Engineer: The target is a DUF2795 domain-containing protein from Cupriavidus.

Target sequence: MTQKQTDQGKSGSSGKGAAQGGKGGEGGREEPSPIDVQKSLKGIDFPATKDDILSRARDGGASEEVMAELEQLPERDYDSPAEISRELGKLH

Starting binder: LMIDLRWFVMVVNELEKIADDPDELQDAKDLLEVADVFRDILIERAKTSPRRGEFMRIVRRNTRRVRRIRRRVRALDALLN

Analyst: All structures and effects on binding here are computed, reflecting a model's judgment of the interface rather than measurements.

Engineer: What does I41Q do in the binder's second helix?

Analyst: Ile41 rests against the target's Gly89. The change is predicted to boost binding and is kept. Gln41 hydrogen-bonds to the backbone of target Arg86, suggesting that an amide suits this spot better than a purely nonpolar group.

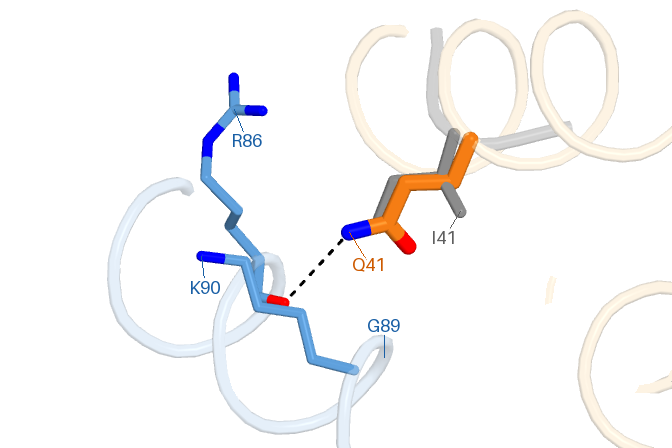
I41Q, with the old side chain gray, the new one orange, and target Arg86, Gly89 and Lys90 blue. The close-ups each come from a single predicted structure, whose polar contacts are dashed; some don't hold up in repeat predictions, and the text doesn't count them.

Engineer: What about F38Q+R45D?

Analyst: Binder Phe38 contacts target Pro34 and Ser85, while binder Arg45 hydrogen-bonds to the backbone of target His92. The pair badly underperforms the best design so far in silico. No reliable binding arrangement emerges, and neither change can be blamed alone.

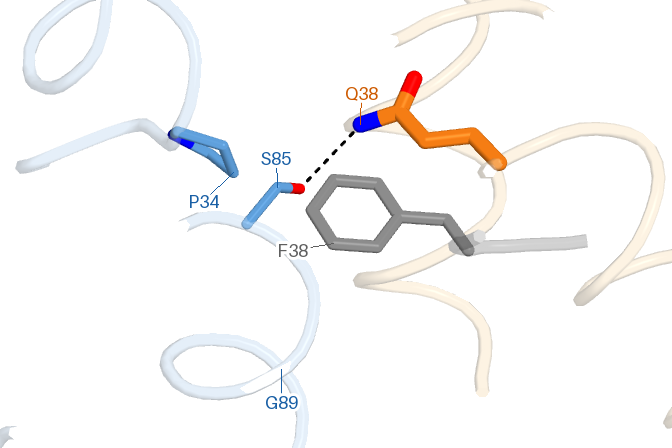
F38Q, with target Pro34, Ser85 and Gly89.

Engineer: And V37Y?

Analyst: Val37, in the binder's second helix, lies against target Ala82 and Arg86. The predicted effect is strongly negative. The binder's placement becomes uncertain, perhaps because tyrosine is too bulky to fit against the target helix.

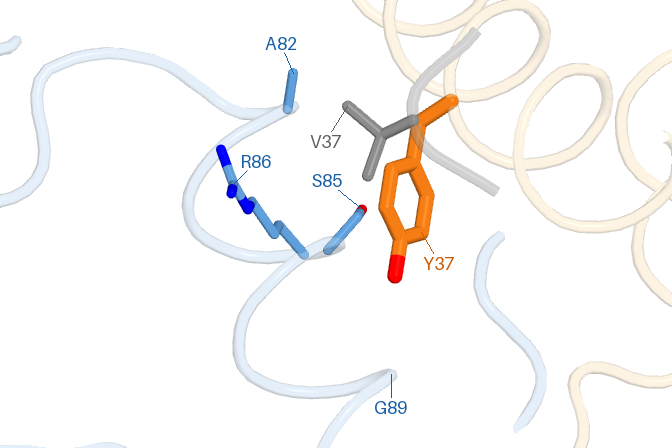
V37Y, with target Ala82, Ser85, Arg86 and Gly89.

Engineer: How does F38H fare?

Analyst: It replaces the ring touching target Pro34 and Ser85, and is predicted to diminish binding. Histidine only grazes Ser85, so a smaller, more polar ring seems to fill this space less well.

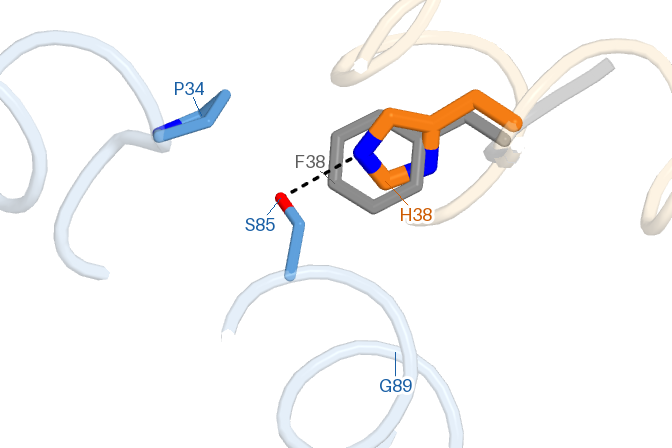
F38H, with target Pro34, Ser85 and Gly89.

Engineer: What happens with E33V+V37L?

Analyst: Binder Glu33 brushes target Ala82, and binder Val37 meets target Ala82 and Arg86. This round underperforms severely in silico. There is no dependable pose to interpret. Leucine may crowd the interface, but its effect cannot be separated from that of E33V.

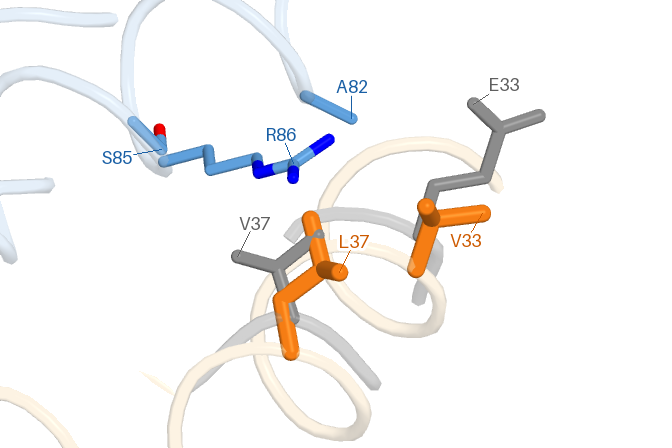
E33V+V37L, with target Ala82, Ser85 and Arg86.

Engineer: And E14Y+V34I?

Analyst: Glu14, in the binder's first helix, touches target Ile35, and Val34, in its second, touches target Ser85. The predicted effect is positive, so both changes carry forward. Tyr14 lies against target Ile35 and Lys39, hydrogen-bonding to the lysine, while Ile34 spans target Gln38, Pro81 and Ser85. Broader packing probably helps, though either change could be responsible.

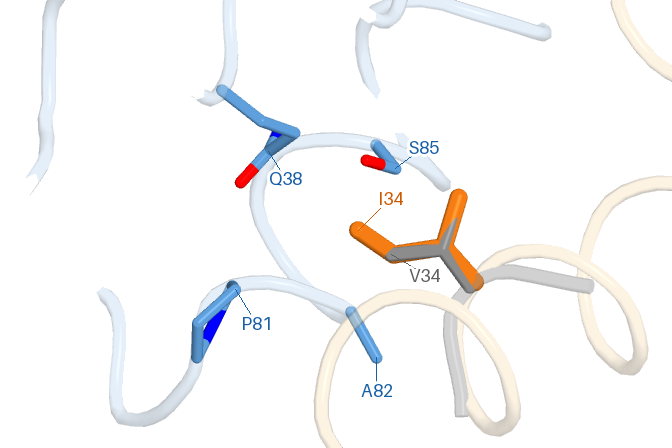
V34I, with target Gln38, Pro81, Ala82 and Ser85.

Engineer: What does D4L do?

Analyst: Asp4, early in the binder's first helix, sits against target His92. Leucine outperforms it in silico and is retained. It only skims target Gly89 and His92, but binder Leu1 gains a backbone-to-backbone hydrogen bond with His92, and binder Trp7 reaches target Glu69. The benefit may therefore be indirect.

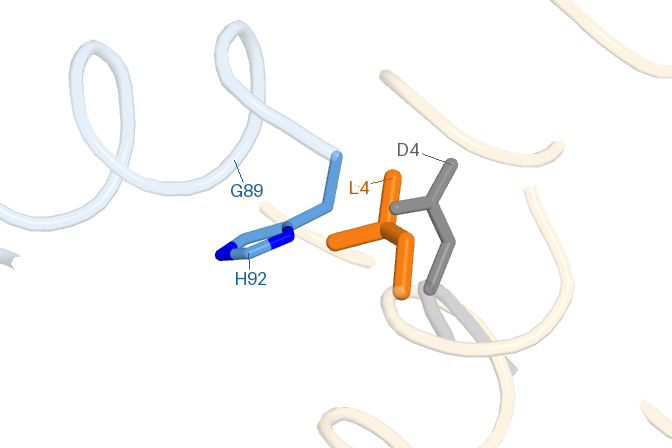
D4L, with target Gly89 and His92.

Engineer: How about Q41N?

Analyst: Binder Gln41 bonds to the backbone of target Arg86 and rests on target Gly89. The change is predicted to diminish binding sharply. Asparagine makes only glancing contact with target Gly89 and Lys90, and binder Trp7 loses target Leu88. With a side chain one carbon shorter, the amide probably cannot reach its backbone partner.

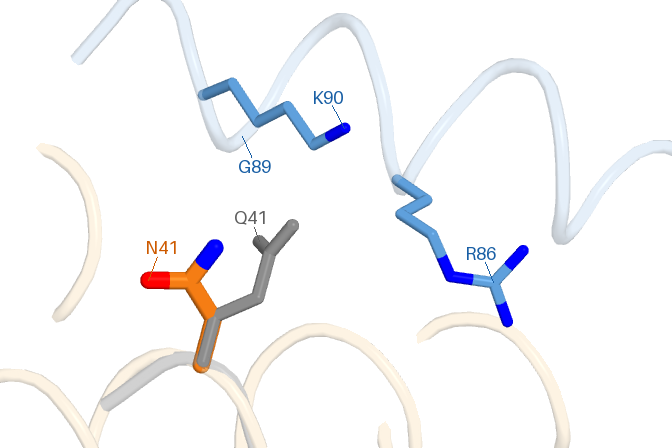
Q41N, with target Arg86, Gly89 and Lys90.

Engineer: And Q41E?

Analyst: This replaces the same backbone-bonded glutamine, and the predicted effect is negative. Glu41 merely brushes target Lys90. Glutamate has glutamine's length but lacks its hydrogen-bond donor, suggesting that this position needs both reach and a donor.

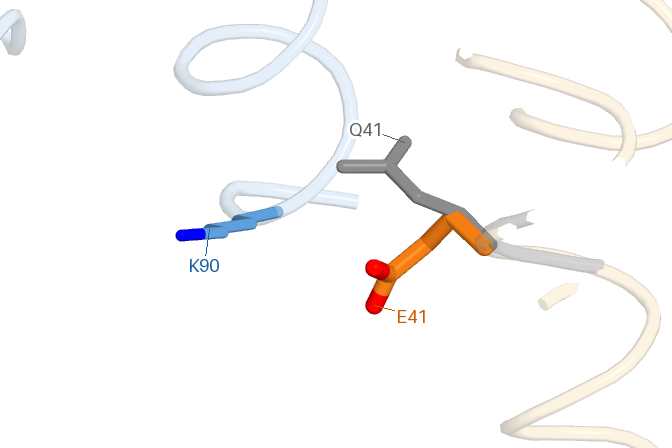
Q41E, with target Lys90 and the old binder overlaid on the new pose.

Engineer: What about F55I?

Analyst: Phe55, in the binder's third helix, has no consistent contact with the target. The change is predicted to boost binding and joins the best design so far. Ile55 has no consistent contact either. Elsewhere, binder Ile3 gains target Glu31 and binder Leu31 loses target Ile35, but the contacts do not clearly explain the result.

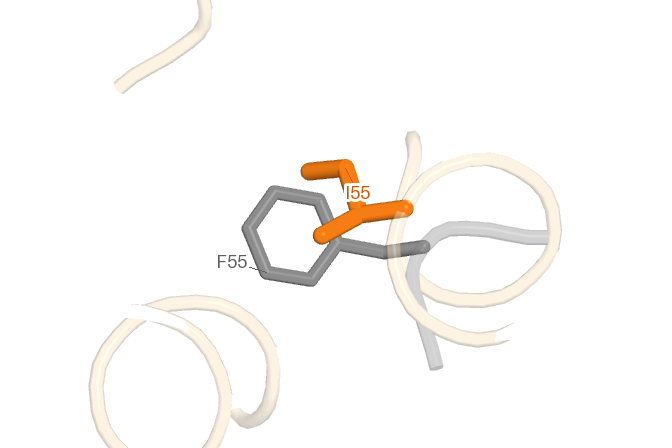
F55I, with no target residue close enough to draw.

Engineer: How does W7R fare?

Analyst: Trp7, in the binder's first helix, nestles among target Pro32, Pro34, Glu69, Leu88 and His92, and hydrogen-bonds to Pro32's backbone. In silico, arginine underperforms by a wide margin. It forms salt bridges with target Glu31 and Glu69 and a hydrogen bond to His92, but gives up Pro32 and Leu88. Binder Leu1 and Leu4 also lose their hold on His92. Charge pairing apparently cannot replace a broad ring against this partly nonpolar surface.

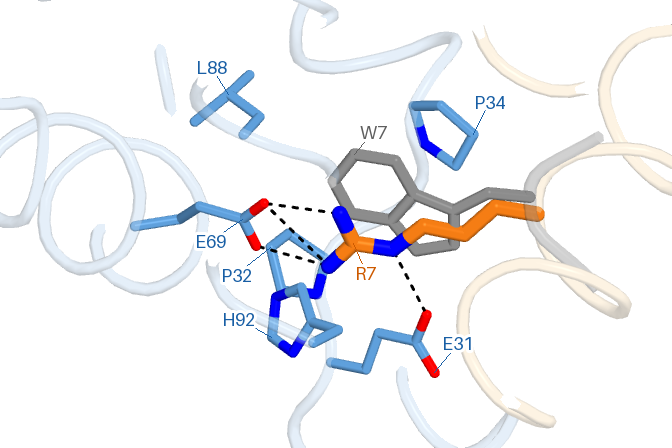
W7R, with target Glu31, Pro32, Pro34, Glu69, Leu88 and His92.

Engineer: And I3S+D27Y?

Analyst: Binder Ile3 contacts target Glu31 and His92, while Asp27, in the binder's second helix, forms a salt bridge with target Lys42. Together the changes are predicted to diminish binding. Ser3 hydrogen-bonds to both of isoleucine's partners. Tyr27 bonds to the backbone of target Ile35 and lies along target Gln38, Lys39 and Lys42, with binder Glu24 taking over the salt bridge. These added contacts leave the decline unexplained, and neither change is isolated.

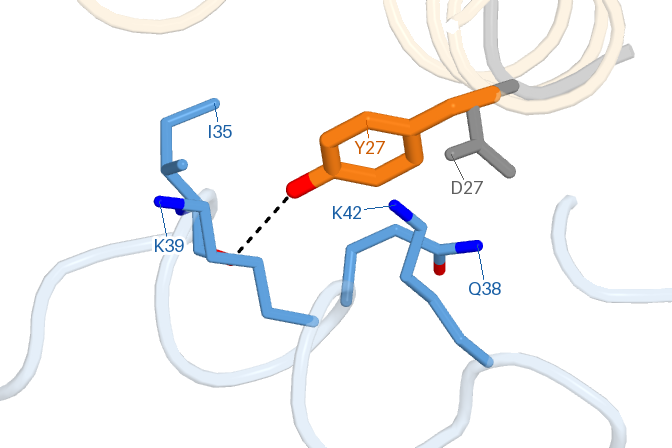
D27Y, with target Ile35, Gln38, Lys39 and Lys42.

Engineer: What does E33D do?

Analyst: Binder Glu33 only grazes target Ala82. The predicted effect is neutral, so glutamate stays. Aspartate makes the same faint contact, as might be expected at the edge of an interface, although binder Arg45 loses a hydrogen bond to the backbone of target Gly89.

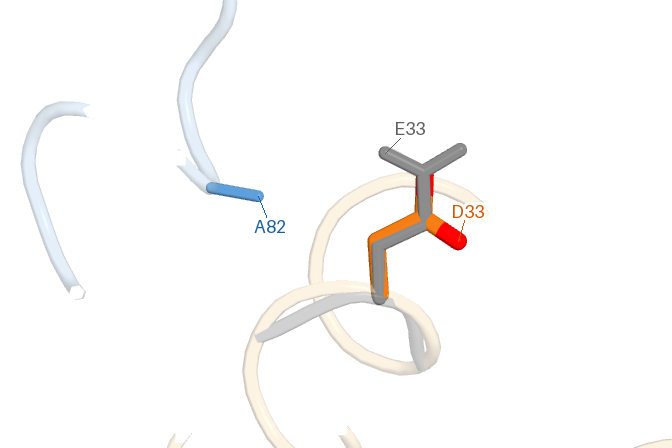
E33D, with target Ala82.

Engineer: What about F38H on the best design so far?

Analyst: Here binder Phe38 leans on target Ser85. Histidine again underperforms in silico. It keeps that contact, while binder Leu4 loses target His92. The ring's size or polarity may matter more than simply touching the serine.

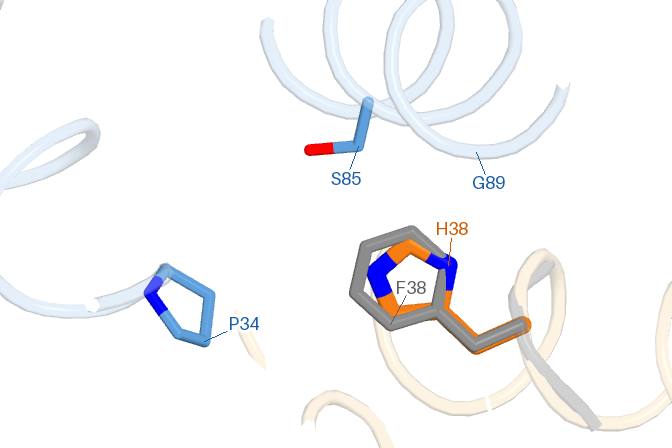
F38H, with target Pro34, Ser85 and Gly89.

Engineer: And V37P?

Analyst: Binder Val37 now sits against target Arg86. Proline is predicted to diminish binding greatly. It touches target Ala82, Ser85 and Arg86, but binder Asp30 and Ile34 both lose target Pro81. Proline cannot donate a helical backbone hydrogen bond, so it may distort the second helix.

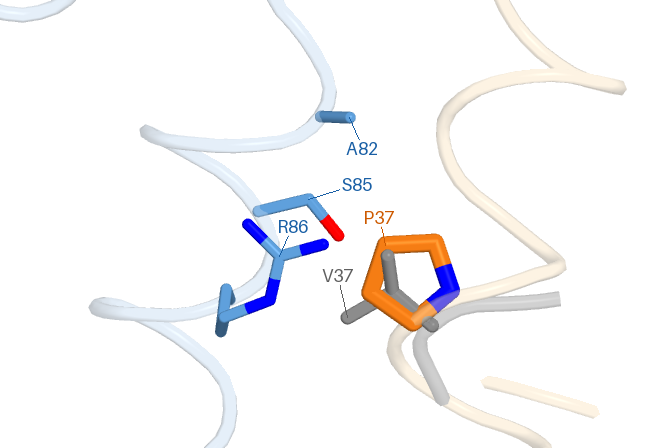
V37P, with target Ala82, Ser85 and Arg86.

Engineer: How does F38L compare?

Analyst: It removes the aromatic ring beside target Ser85, and the predicted effect is strongly negative. Leucine scarcely reaches target Pro34 and Ser85, and binder Leu1 and Leu4 lose their contacts with target His92. Together with the histidine rounds, this suggests that both aromatic shape and nonpolar bulk matter.

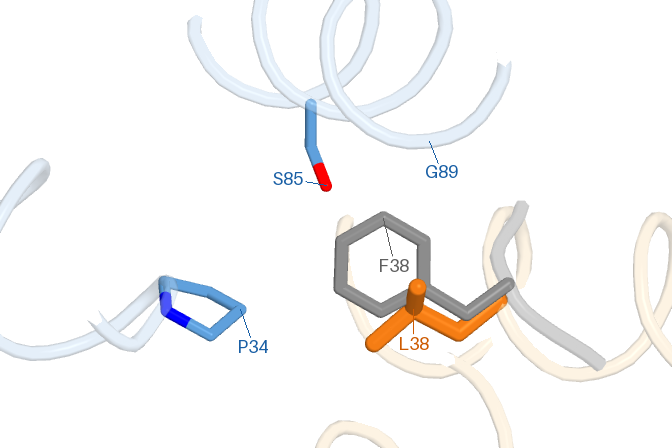
F38L, with target Pro34, Ser85 and Gly89.

Engineer: What happens with Y14V?

Analyst: Binder Tyr14 covers target Ile35 and Lys39. Valine underperforms in silico. It keeps Ile35 but loses Lys39, probably because it is too short to span both.

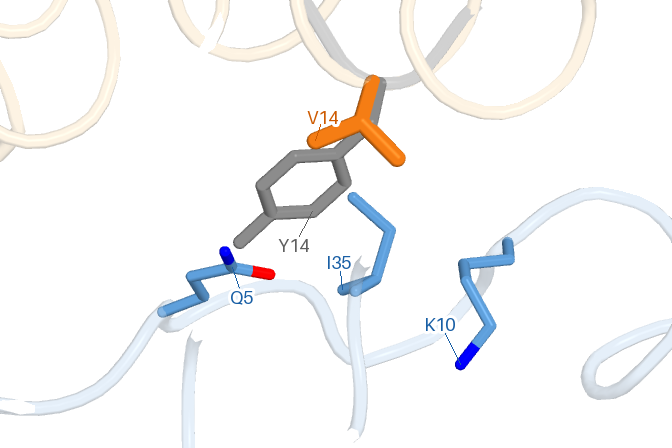
Y14V, with target Gln5, Lys10 and Ile35 and the old binder overlaid on the new pose.

Engineer: Which design ranks highest overall?

Analyst: The one carrying D4L+E14Y+V34I+I41Q+F55I, which far outperforms the starting binder in silico.

Its sequence: LMILLRWFVMVVNYLEKIADDPDELQDAKDLLEIADVFRDQLIERAKTSPRRGEIMRIVRRNTRRVRRIRRRVRALDALLN

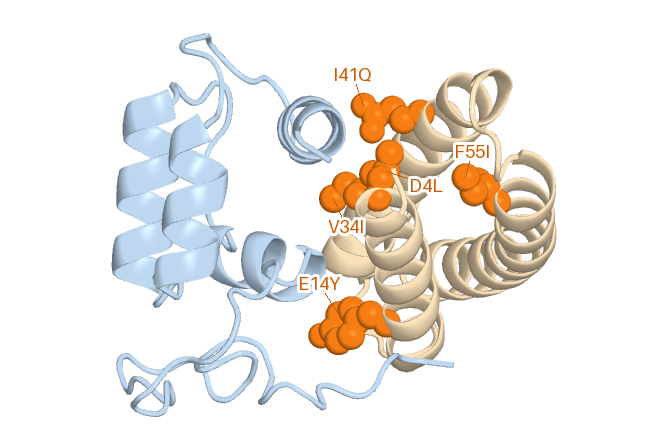
The whole final complex, with the target pale blue, the binder pale orange and side chains that differ from the start as orange spheres.

Engineer: What does this target want from a binder?

Analyst: The predictions favor an interface carried by the binder's first two helices. On the first, they favor tryptophan at position 7 against the target patch around Pro32, Pro34 and Leu88, and tyrosine at 14 across target Ile35 and Lys39. Leucine is preferred to aspartate at 4, beside target His92.

On the second helix, they favor compact valine at 37 against target Arg86, phenylalanine at 38 against target Ser85, and glutamine at 41 to reach Arg86's backbone. Binder Ile34 adds packing, Asp27 pairs with target Lys42, and binder Arg45 bonds to the target backbone, though none of these three is varied alone. Away from the interface, isoleucine is preferred to phenylalanine at 55 for unclear reasons.

The predictions disfavor arginine at 7, valine at 14, tyrosine or proline at 37, histidine or leucine at 38, and a shorter amide or an acid at 41. Extra salt bridges and hydrogen bonds do not by themselves improve predicted binding, and the fit of each side chain appears to matter more.